# Redesigning a minibinder for rubrerythrin

The target is rubrerythrin from Clostridium: MDFMFNPFYSFARNVPASKNYKSLEEILQQSSDIISSLKYSEILNQYLLTLASSIECKEMLLRISDDDRNHKKLVKEIFCFFTNSPLEEQEINFEIPKSYKEGIHTIKKIKLDTMIFYRDLINALNHQYYKGLVFELLIDIFIHNDFYNCILMSL

The starting minibinder has 63 residues: MDDPDDDDDLFDAVLAFVRLVPEHGEDEEDREALAEFFRDRFGIEISPDAFERLRDLGRRLLS

Predicted complex (target, then binder):
């Protein structure tokens, strides 16, 4: 009875079959750019932390910074596992945002690119363990977007 | 990415999950249906921890 009224099951009926995505090799070629973006967002997040107005905002930004470091670790691990090569970090050119709000919007744009990378990576991985781990990273990004929205609304 | 035939997108599935789970995610049959959907469509085994994190997110978004 309950499966007949499951709203997620109704959603699944309307969801088309998975579309073809990039190969794992093509997606892994983006890893260096993703690491650079995560490094940029980590630095920008630290800058925003110095401007945060409340303890709640500071705690959210610290949590995101911790997650960003873990994300870099996993992306590097996956790259190494599938290519047998270390992923080299590039130097970045950090620019101070014009305002606190602009900084948050910049990070949200980075998070969007990161979400797309994780989706593409999940779809391309045939490795169950890593597929599950990258899904955990994707959940983090949805949570980060919620945190940034909360911070924006508190201004 | 706005192709209507691309509604099987993982982002759409996650967004649907977080909007619906606060109302339905406490029922064991509903939890099992959600786990089966992600397994069948995306090859993802949702851990109990991941399920709870998504449920908590849904609660925050509705509050």
């Amino acid at each position: 009875m309950d499966f007949m009224f499951n709203p997620f099951y109704s959603f699944a009926r309307n969801v088309p079959a998975s579309k073809n995505y990039k190969s794992l090799e093509e997606i892994l070629q983006q890893s260096s750019d993703i690491i650079s973006s995560l490094k940029y967002s980590e630095i920008l997040n630290q800058y925003l932390l110095t401007l945060a107005s409340s303890i709640e905002c500071k705690e959210m930004l610290l949590r995101i910074s911790d997650d960003d470091r873990n994300h870099k670790k996993l992306v590097k691990e996956i790259f190494c596992f599938f290519t047998n090569s270390p992923l080299e970090e590039q130097e970045i050119n950090f620019e101070i945002p014009k305002s606190y709000k602009e900084g948050i919007h910049t990070i949200k744009k980075i998070k969007l690119d990161t979400m797309i990378f994780y989706r593409d990576l999940i779809n391309a991985l045939n490795h169950q363990y890593y597929k599950g781990l990258v899904f955990e990273l994707l959940i983090d990004i949805f949570i980060h977007n919620d945190f940034y929205n909360c911070i924006l609304m508190s201004l | 990415m706005d192709d209507p035939d691309d509604d099987d997108d993982l982002f759409d599935a996650v967004l649907a999950f977080v909007r619906l789970v606060p109302e339905h995610g406490e029922d064991e049959e509903d939890r099992e249906a959600l786990a089966e959907f992600f397994r069948d469509r995306f090859g993802i085994e949702i851990s109990p921890d991941a399920f709870e994190r998504l449920r908590d997110l849904g609660r925050r978004l509705l509050s």

All structures here are predicted, and every binding outcome is computed from their interfaces rather than measured.

Step 1. M1Y/D30K is predicted to be tolerated, with no real gain or loss. Binder position 1 has no steady contact with the target as either methionine or tyrosine. D30, in the binder's helix 3, only grazes target N6, and the lysine finds no lasting partner, although the pose shifts. The starting design remains the template, the running best on which each new step is built.

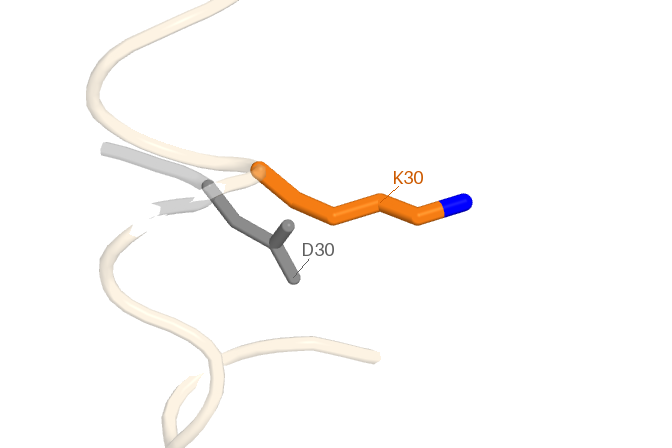
D30K, with the old binder laid onto the new pose, the old side chain gray and the new one orange; target residues, blue in close-ups, are too distant to draw here. Dashes in these pictures mark polar contacts in a single prediction; the text goes by what most predictions agree on, which may be fewer bonds.

Step 2. With D6W/L10F, predicted affinity decreases. Binder L10 lies against target R119, I122 and L138, and phenylalanine keeps R119 and L138 but loses I122. Binder position 6 trades a faint touch on target K19 for packing against L112. The pose moves, and binder D9 loses its salt bridge to target R119, perhaps because the bulkier rings need room. Neither swap is kept.

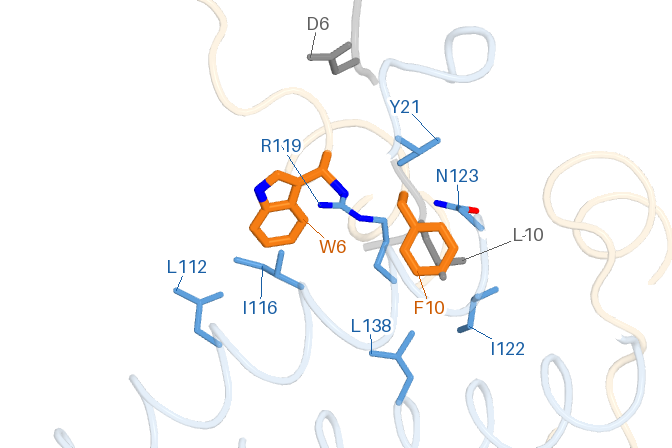
L10F and D6W with target Y21, L112, I116, R119, I122, N123 and L138.

Step 3. F11P/R53K outperforms the template in silico. In binder helix 2, proline retains the phenylalanine's contacts with target M115 and R119 and exchanges I116 and L138 for F142. Proline often fits near the start of a helix, which may help here. In binder helix 4, K53 keeps the packing on target I139 and the salt bridge to D140, but not the bridge to E136. Binder F42 also loses a backbone hydrogen bond to target K131, and binder L57 leaves target D146. The contacts do not clearly explain the gain, and both swaps enter the template.

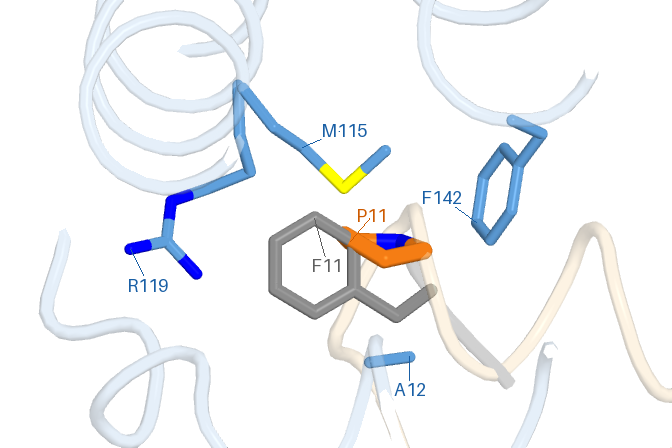
F11P with target A12, M115, R119 and F142, the old binder laid onto the new pose.

Step 4. R19E/F42L is predicted to be severely damaging. Binder E19 still rests on target F3 and adds packing and a hydrogen bond with Y9, while binder position 42 only brushes target K131 before and after. The binder settles into a different pose, but its contacts offer no obvious reason for so large a loss. The template is unchanged.

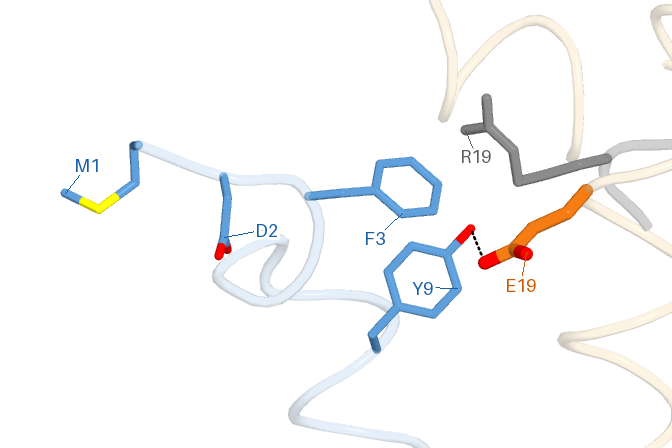
R19E with target M1, D2, F3 and Y9.

Step 5. R19M/E45W is predicted to destabilize the complex and is dropped. Binder position 19 moves from target F3 to F8. In a binder loop, E45 packs against target Q128, which the tryptophan hardly reaches. Binder L10 also loses target F135, so looser packing at these spots may account for the decline.

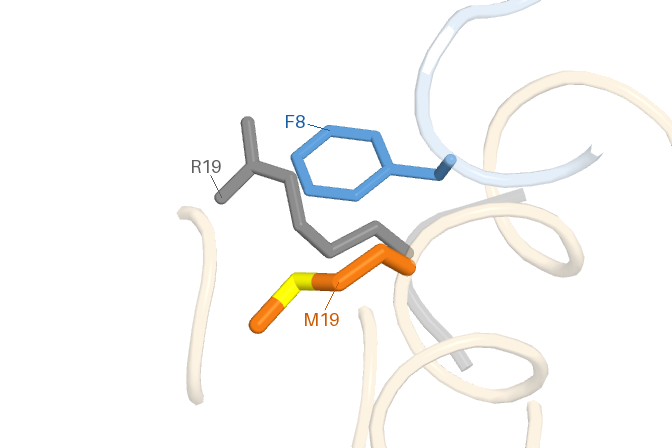
R19M with target F8, the old binder laid onto the new pose.

Step 6. Predicted affinity decreases sharply with D9L/L61T. Leucine cannot replace binder D9's salt bridge to target R119 and makes no steady contact. Binder L61 packs against target F8, whereas the smaller, more polar threonine merely skims D146. Losing a charge pair and a hydrophobic contact together probably outweighs binder K53's new packing on target I143. The template stays.

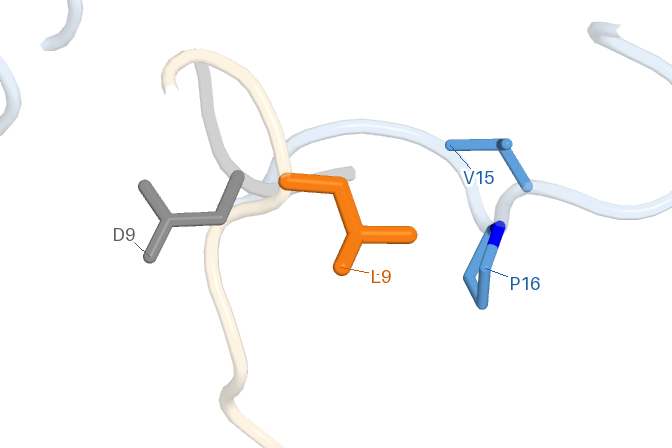
D9L with target V15 and P16, the old binder laid onto the new pose.

Step 7. F38D/I44L underperforms badly in silico and is discarded. In the template, binder F38 and I44 both press against target F135, and I44 also meets target I122. The variant cannot be placed reliably, so its contacts are unknown. Putting a charged aspartate against an aromatic ring is a plausible cause, though the leucine may contribute.

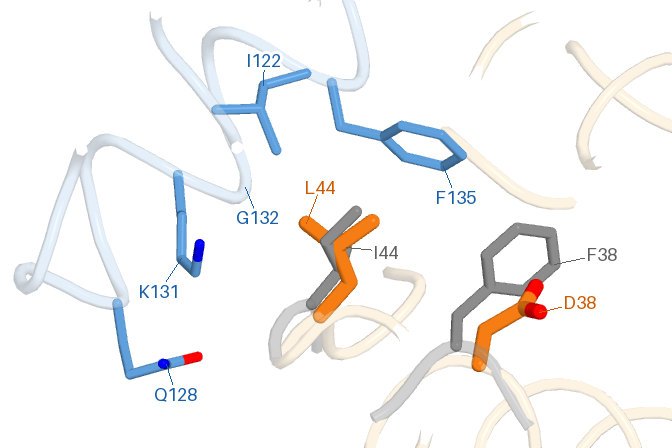
I44L and F38D with target I122, Q128, K131, G132 and F135.

Step 8. R19W/I44N is predicted to destabilize the complex greatly. The swaps replace binder R19, which rests on target F3, and again I44, and no dependable pose emerges. Polar asparagine seems a poor partner for the hydrophobic target residues I122 and F135, but its effect cannot be separated from the tryptophan's. Neither is carried forward.

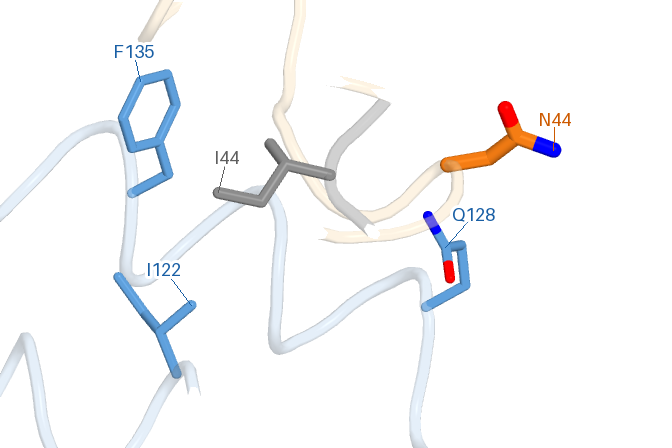
I44N with target I122, Q128 and F135, the variant laid onto the earlier pose.

Step 9. F42M/L54F brings a large decrease in predicted affinity, leaving the template in place. Binder F42 has only a glancing contact with target K131, whereas binder L54 sits against target F135 and I139. The variant's pose is uncertain. Both swaps preserve hydrophobic character, so the difficulty may be shape, such as a rigid ring where a leucine fits.

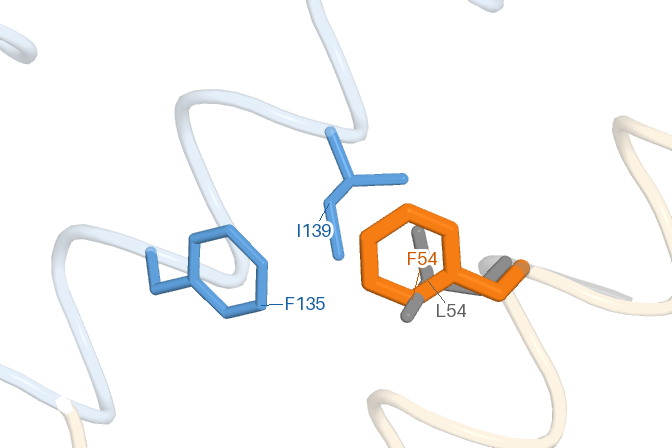
L54F with target F135 and I139, the variant laid onto the earlier pose.

Step 10. A16L/D49S leaves predicted affinity about the same. Binder position 16 has no steady target contact in either form. Binder D49 puts a negative charge beside target E136, and serine replaces that mismatch with a hydrogen bond. As the pose shifts, binder K53 gains a salt bridge to target E136 and packing on E136 and I143. These attractive-looking contacts yield no net benefit, and the swaps are not adopted.

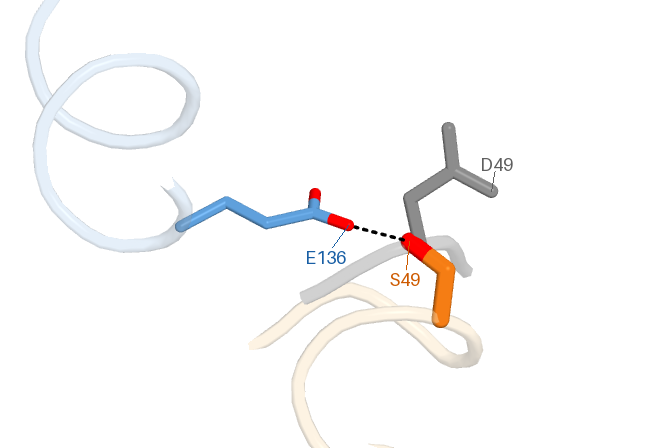
D49S with target E136.

Step 11. D9L/D56G is predicted to be damaging and is set aside. As in step 6, binder L9 gives up the salt bridge to target R119 without finding a replacement, and here the pose shifts. Binder position 56 has no steady partner before or after, though glycine could loosen helix 4. The repeated loss suggests that D9 matters, without isolating it.

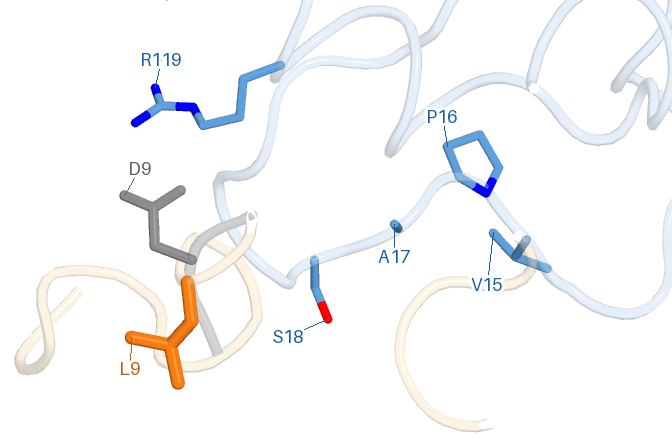
D9L with target V15, P16, A17, S18 and R119.

Step 12. F42Q/K53N underperforms the template by a wide margin in silico. Binder K53 lies along target I139 and pairs with D140, while binder F42 only grazes target K131. The variant has no trustworthy pose. Asparagine lacks lysine's reach and charge, which could explain this. However, all three variants that replace F42 fare very poorly, so that ring may support the binder's own fold. Both swaps are dropped.

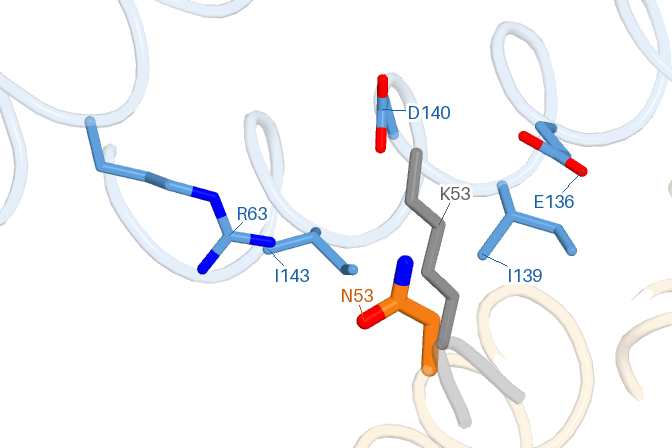
K53N with target R63, E136, I139, D140 and I143.

Step 13. With L10R/S47F, predicted affinity decreases steeply. Binder position 10 leaves target I122 and F135 for a backbone-to-backbone hydrogen bond with S18. Binder position 47 trades its hydrogen bond to target E136 for packing on Y129, G132 and L133. The shifted pose adds other contacts but separates binder P11 from target R119 and breaks binder G43's backbone hydrogen bond to target Q128. The new contacts apparently cannot replace the old, and the template stands.

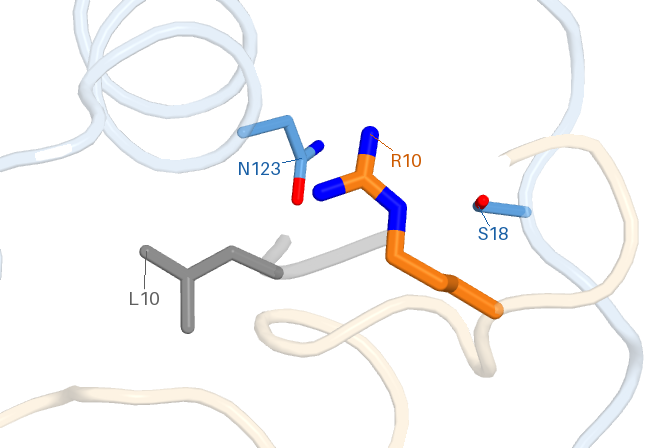
L10R with target S18 and N123, the old binder laid onto the new pose.

Step 14. P11Y/P22A is predicted to be highly damaging and is not kept. Binder Y11 holds on to target M115 and R119 and reaches V15 and L138, but loses F142. Binder position 22 makes no steady contact either way. Binder D9, L10 and G43 lose their links to target R119, F135 and Q128, respectively. Together with step 3, this suggests that position 11 suits compact proline better than an aromatic ring.

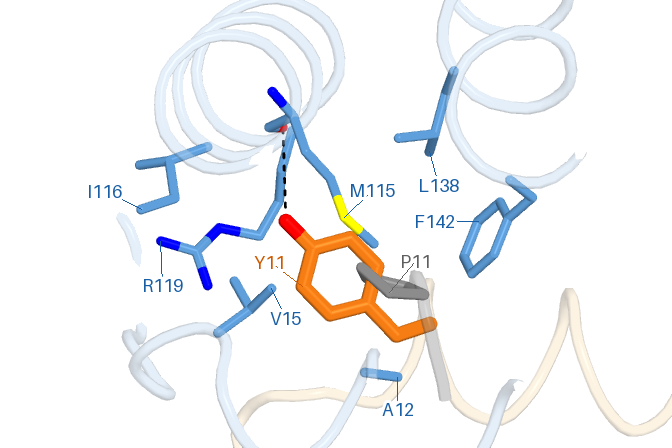
P11Y with target A12, V15, M115, I116, R119, L138 and F142.

Step 15. F38L/L54Y is predicted to destabilize the complex substantially. Binder L38 still meets target F135, but binder Y54 leaves it, packing on target I139, D140 and I143 and hydrogen bonding to D140 and the E136 backbone. The pose shifts, parting binder G43 from target Q128 and binder K53 from target I139. As in step 9, an aromatic ring may be too large for position 54. The template is retained.

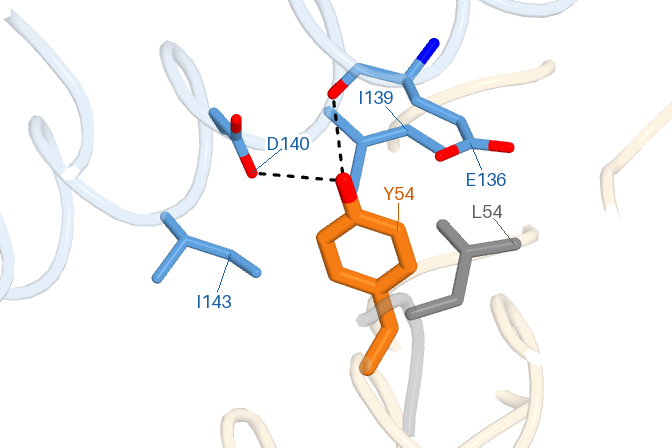
L54Y with target E136, I139, D140 and I143, the old binder laid onto the new pose.

Step 16. I46W/K53R underperforms in silico. Binder W46 packs against target F135, which the isoleucine scarcely touches. Binder R53 recovers the salt bridge to target E136, and the binder F42 and L57 contacts lost in step 3 return. Against this, binder R60 slips off target F147. The contacts alone do not explain the decline, and the template keeps I46 and K53.

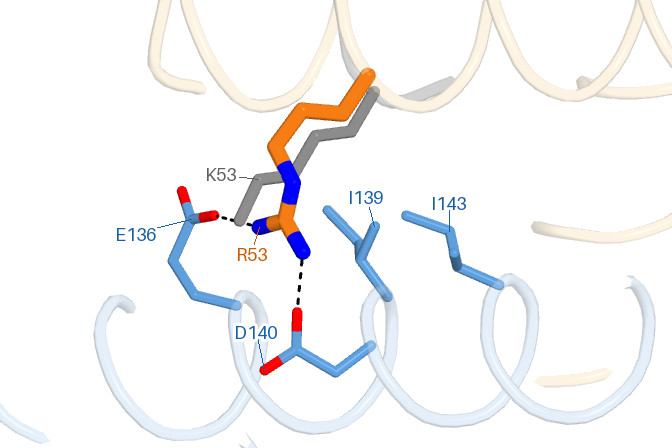
K53R with target E136, I139, D140 and I143, the old binder laid onto the new pose.

Step 17. With D49R/D56E, predicted affinity increases. Binder R49 turns the like-charge encounter with target E136 into a salt bridge with added packing. Binder D56 has no steady partner, but glutamate, one carbon longer, forms a salt bridge with target R63. Better charge matching along helix 4 is the likely reason, although neither swap can take the credit alone. Both join the template.

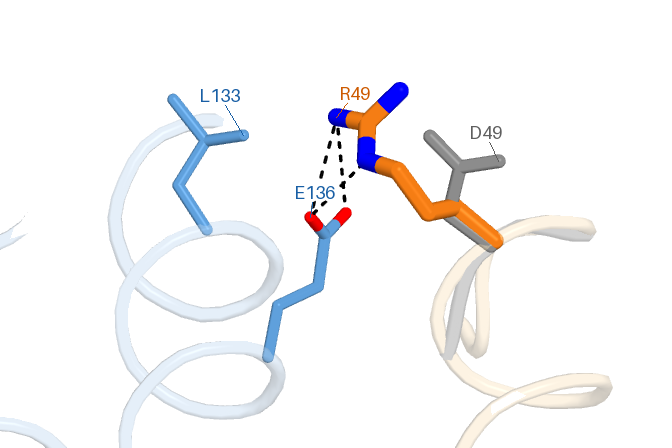
D49R with target L133 and E136.

Step 18. R19M/R60K is predicted to be damaging. Binder R19 has no steady contact in this template, and methionine picks up target F3. Binder K60 preserves the packing and salt bridge with target D146 but loses F147. Arginine's broad, flat tip may offer that ring a surface that lysine lacks. Neither swap is retained.

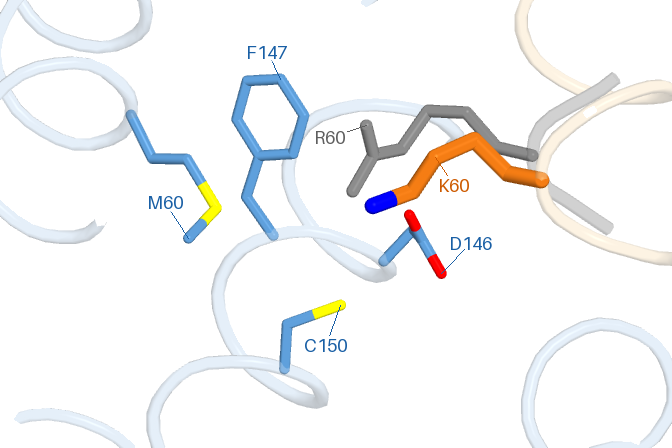
R60K with target M60, D146, F147 and C150.

Step 19. D30V/L62F is predicted to be advantageous, and both swaps are kept. Neither binder position has a steady target contact before or after. The neighbouring binder residue L61 gains packing against target D146, which hints at an indirect effect on how helix 4 sits, but the contacts leave the improvement largely unexplained.

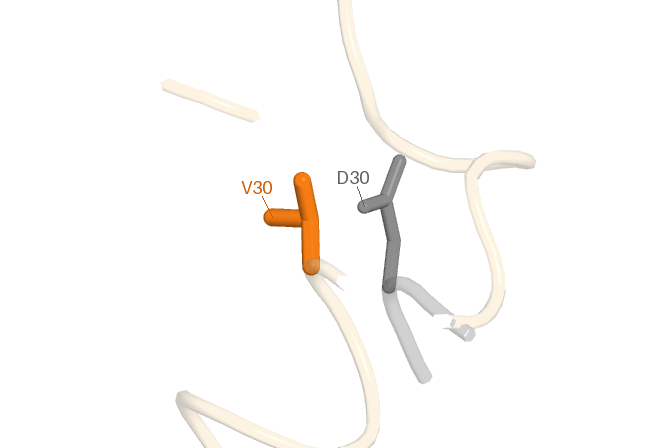
D30V, with no target residue close enough to be drawn.

The best design combines F11P/D30V/D49R/R53K/D56E/L62F and far outperforms the starting design in silico: MDDPDDDDDLPDAVLAFVRLVPEHGEDEEVREALAEFFRDRFGIEISPRAFEKLRELGRRLFS

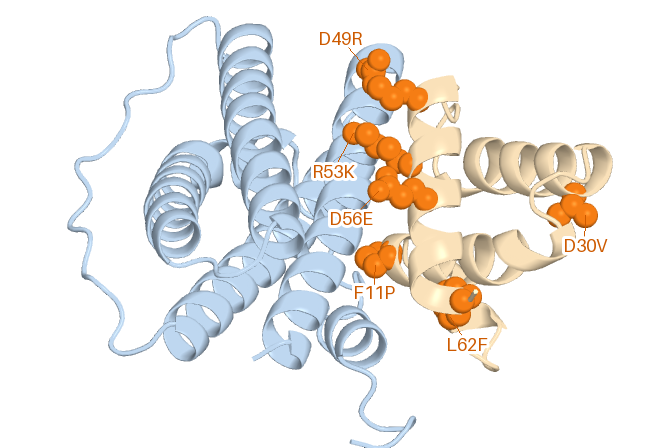
The whole final complex, with the target pale blue, the binder pale orange and the side chains that differ from the start as orange spheres.

Against this target, the predictions favor a closely fitted hydrophobic surface around target F135 and its neighbours I122, L138, I139, F142 and I143. The binder supplies it through F38 and the aliphatic side chains L10, V14, L15, I44, I46, L54 and L57. A compact proline at binder position 11 meets target M115, R119 and F142, while binder L61 covers target F8 and D146.

Around that surface, the predictions favor complementary charges. Acidic binder residues D9 and E56 pair with target R119 and R63. Basic binder residues R49, K53 and R60 pair with target E136, D140 and D146, and R60 also lies against target F147. In the binder's loop, the G43 backbone and the small polar S47 hydrogen bond to target Q128 and E136.

Because the swaps come in pairs, lessons about single positions remain inferences. With that caution, the predictions disfavor polar or charged side chains at binder positions 10, 38 and 44, aromatic rings at 10, 11 and 54, removing the charge of D9, and replacing F42. They favor preserving the fit around target F135 and matching the surrounding charges over simply adding bulk or contacts.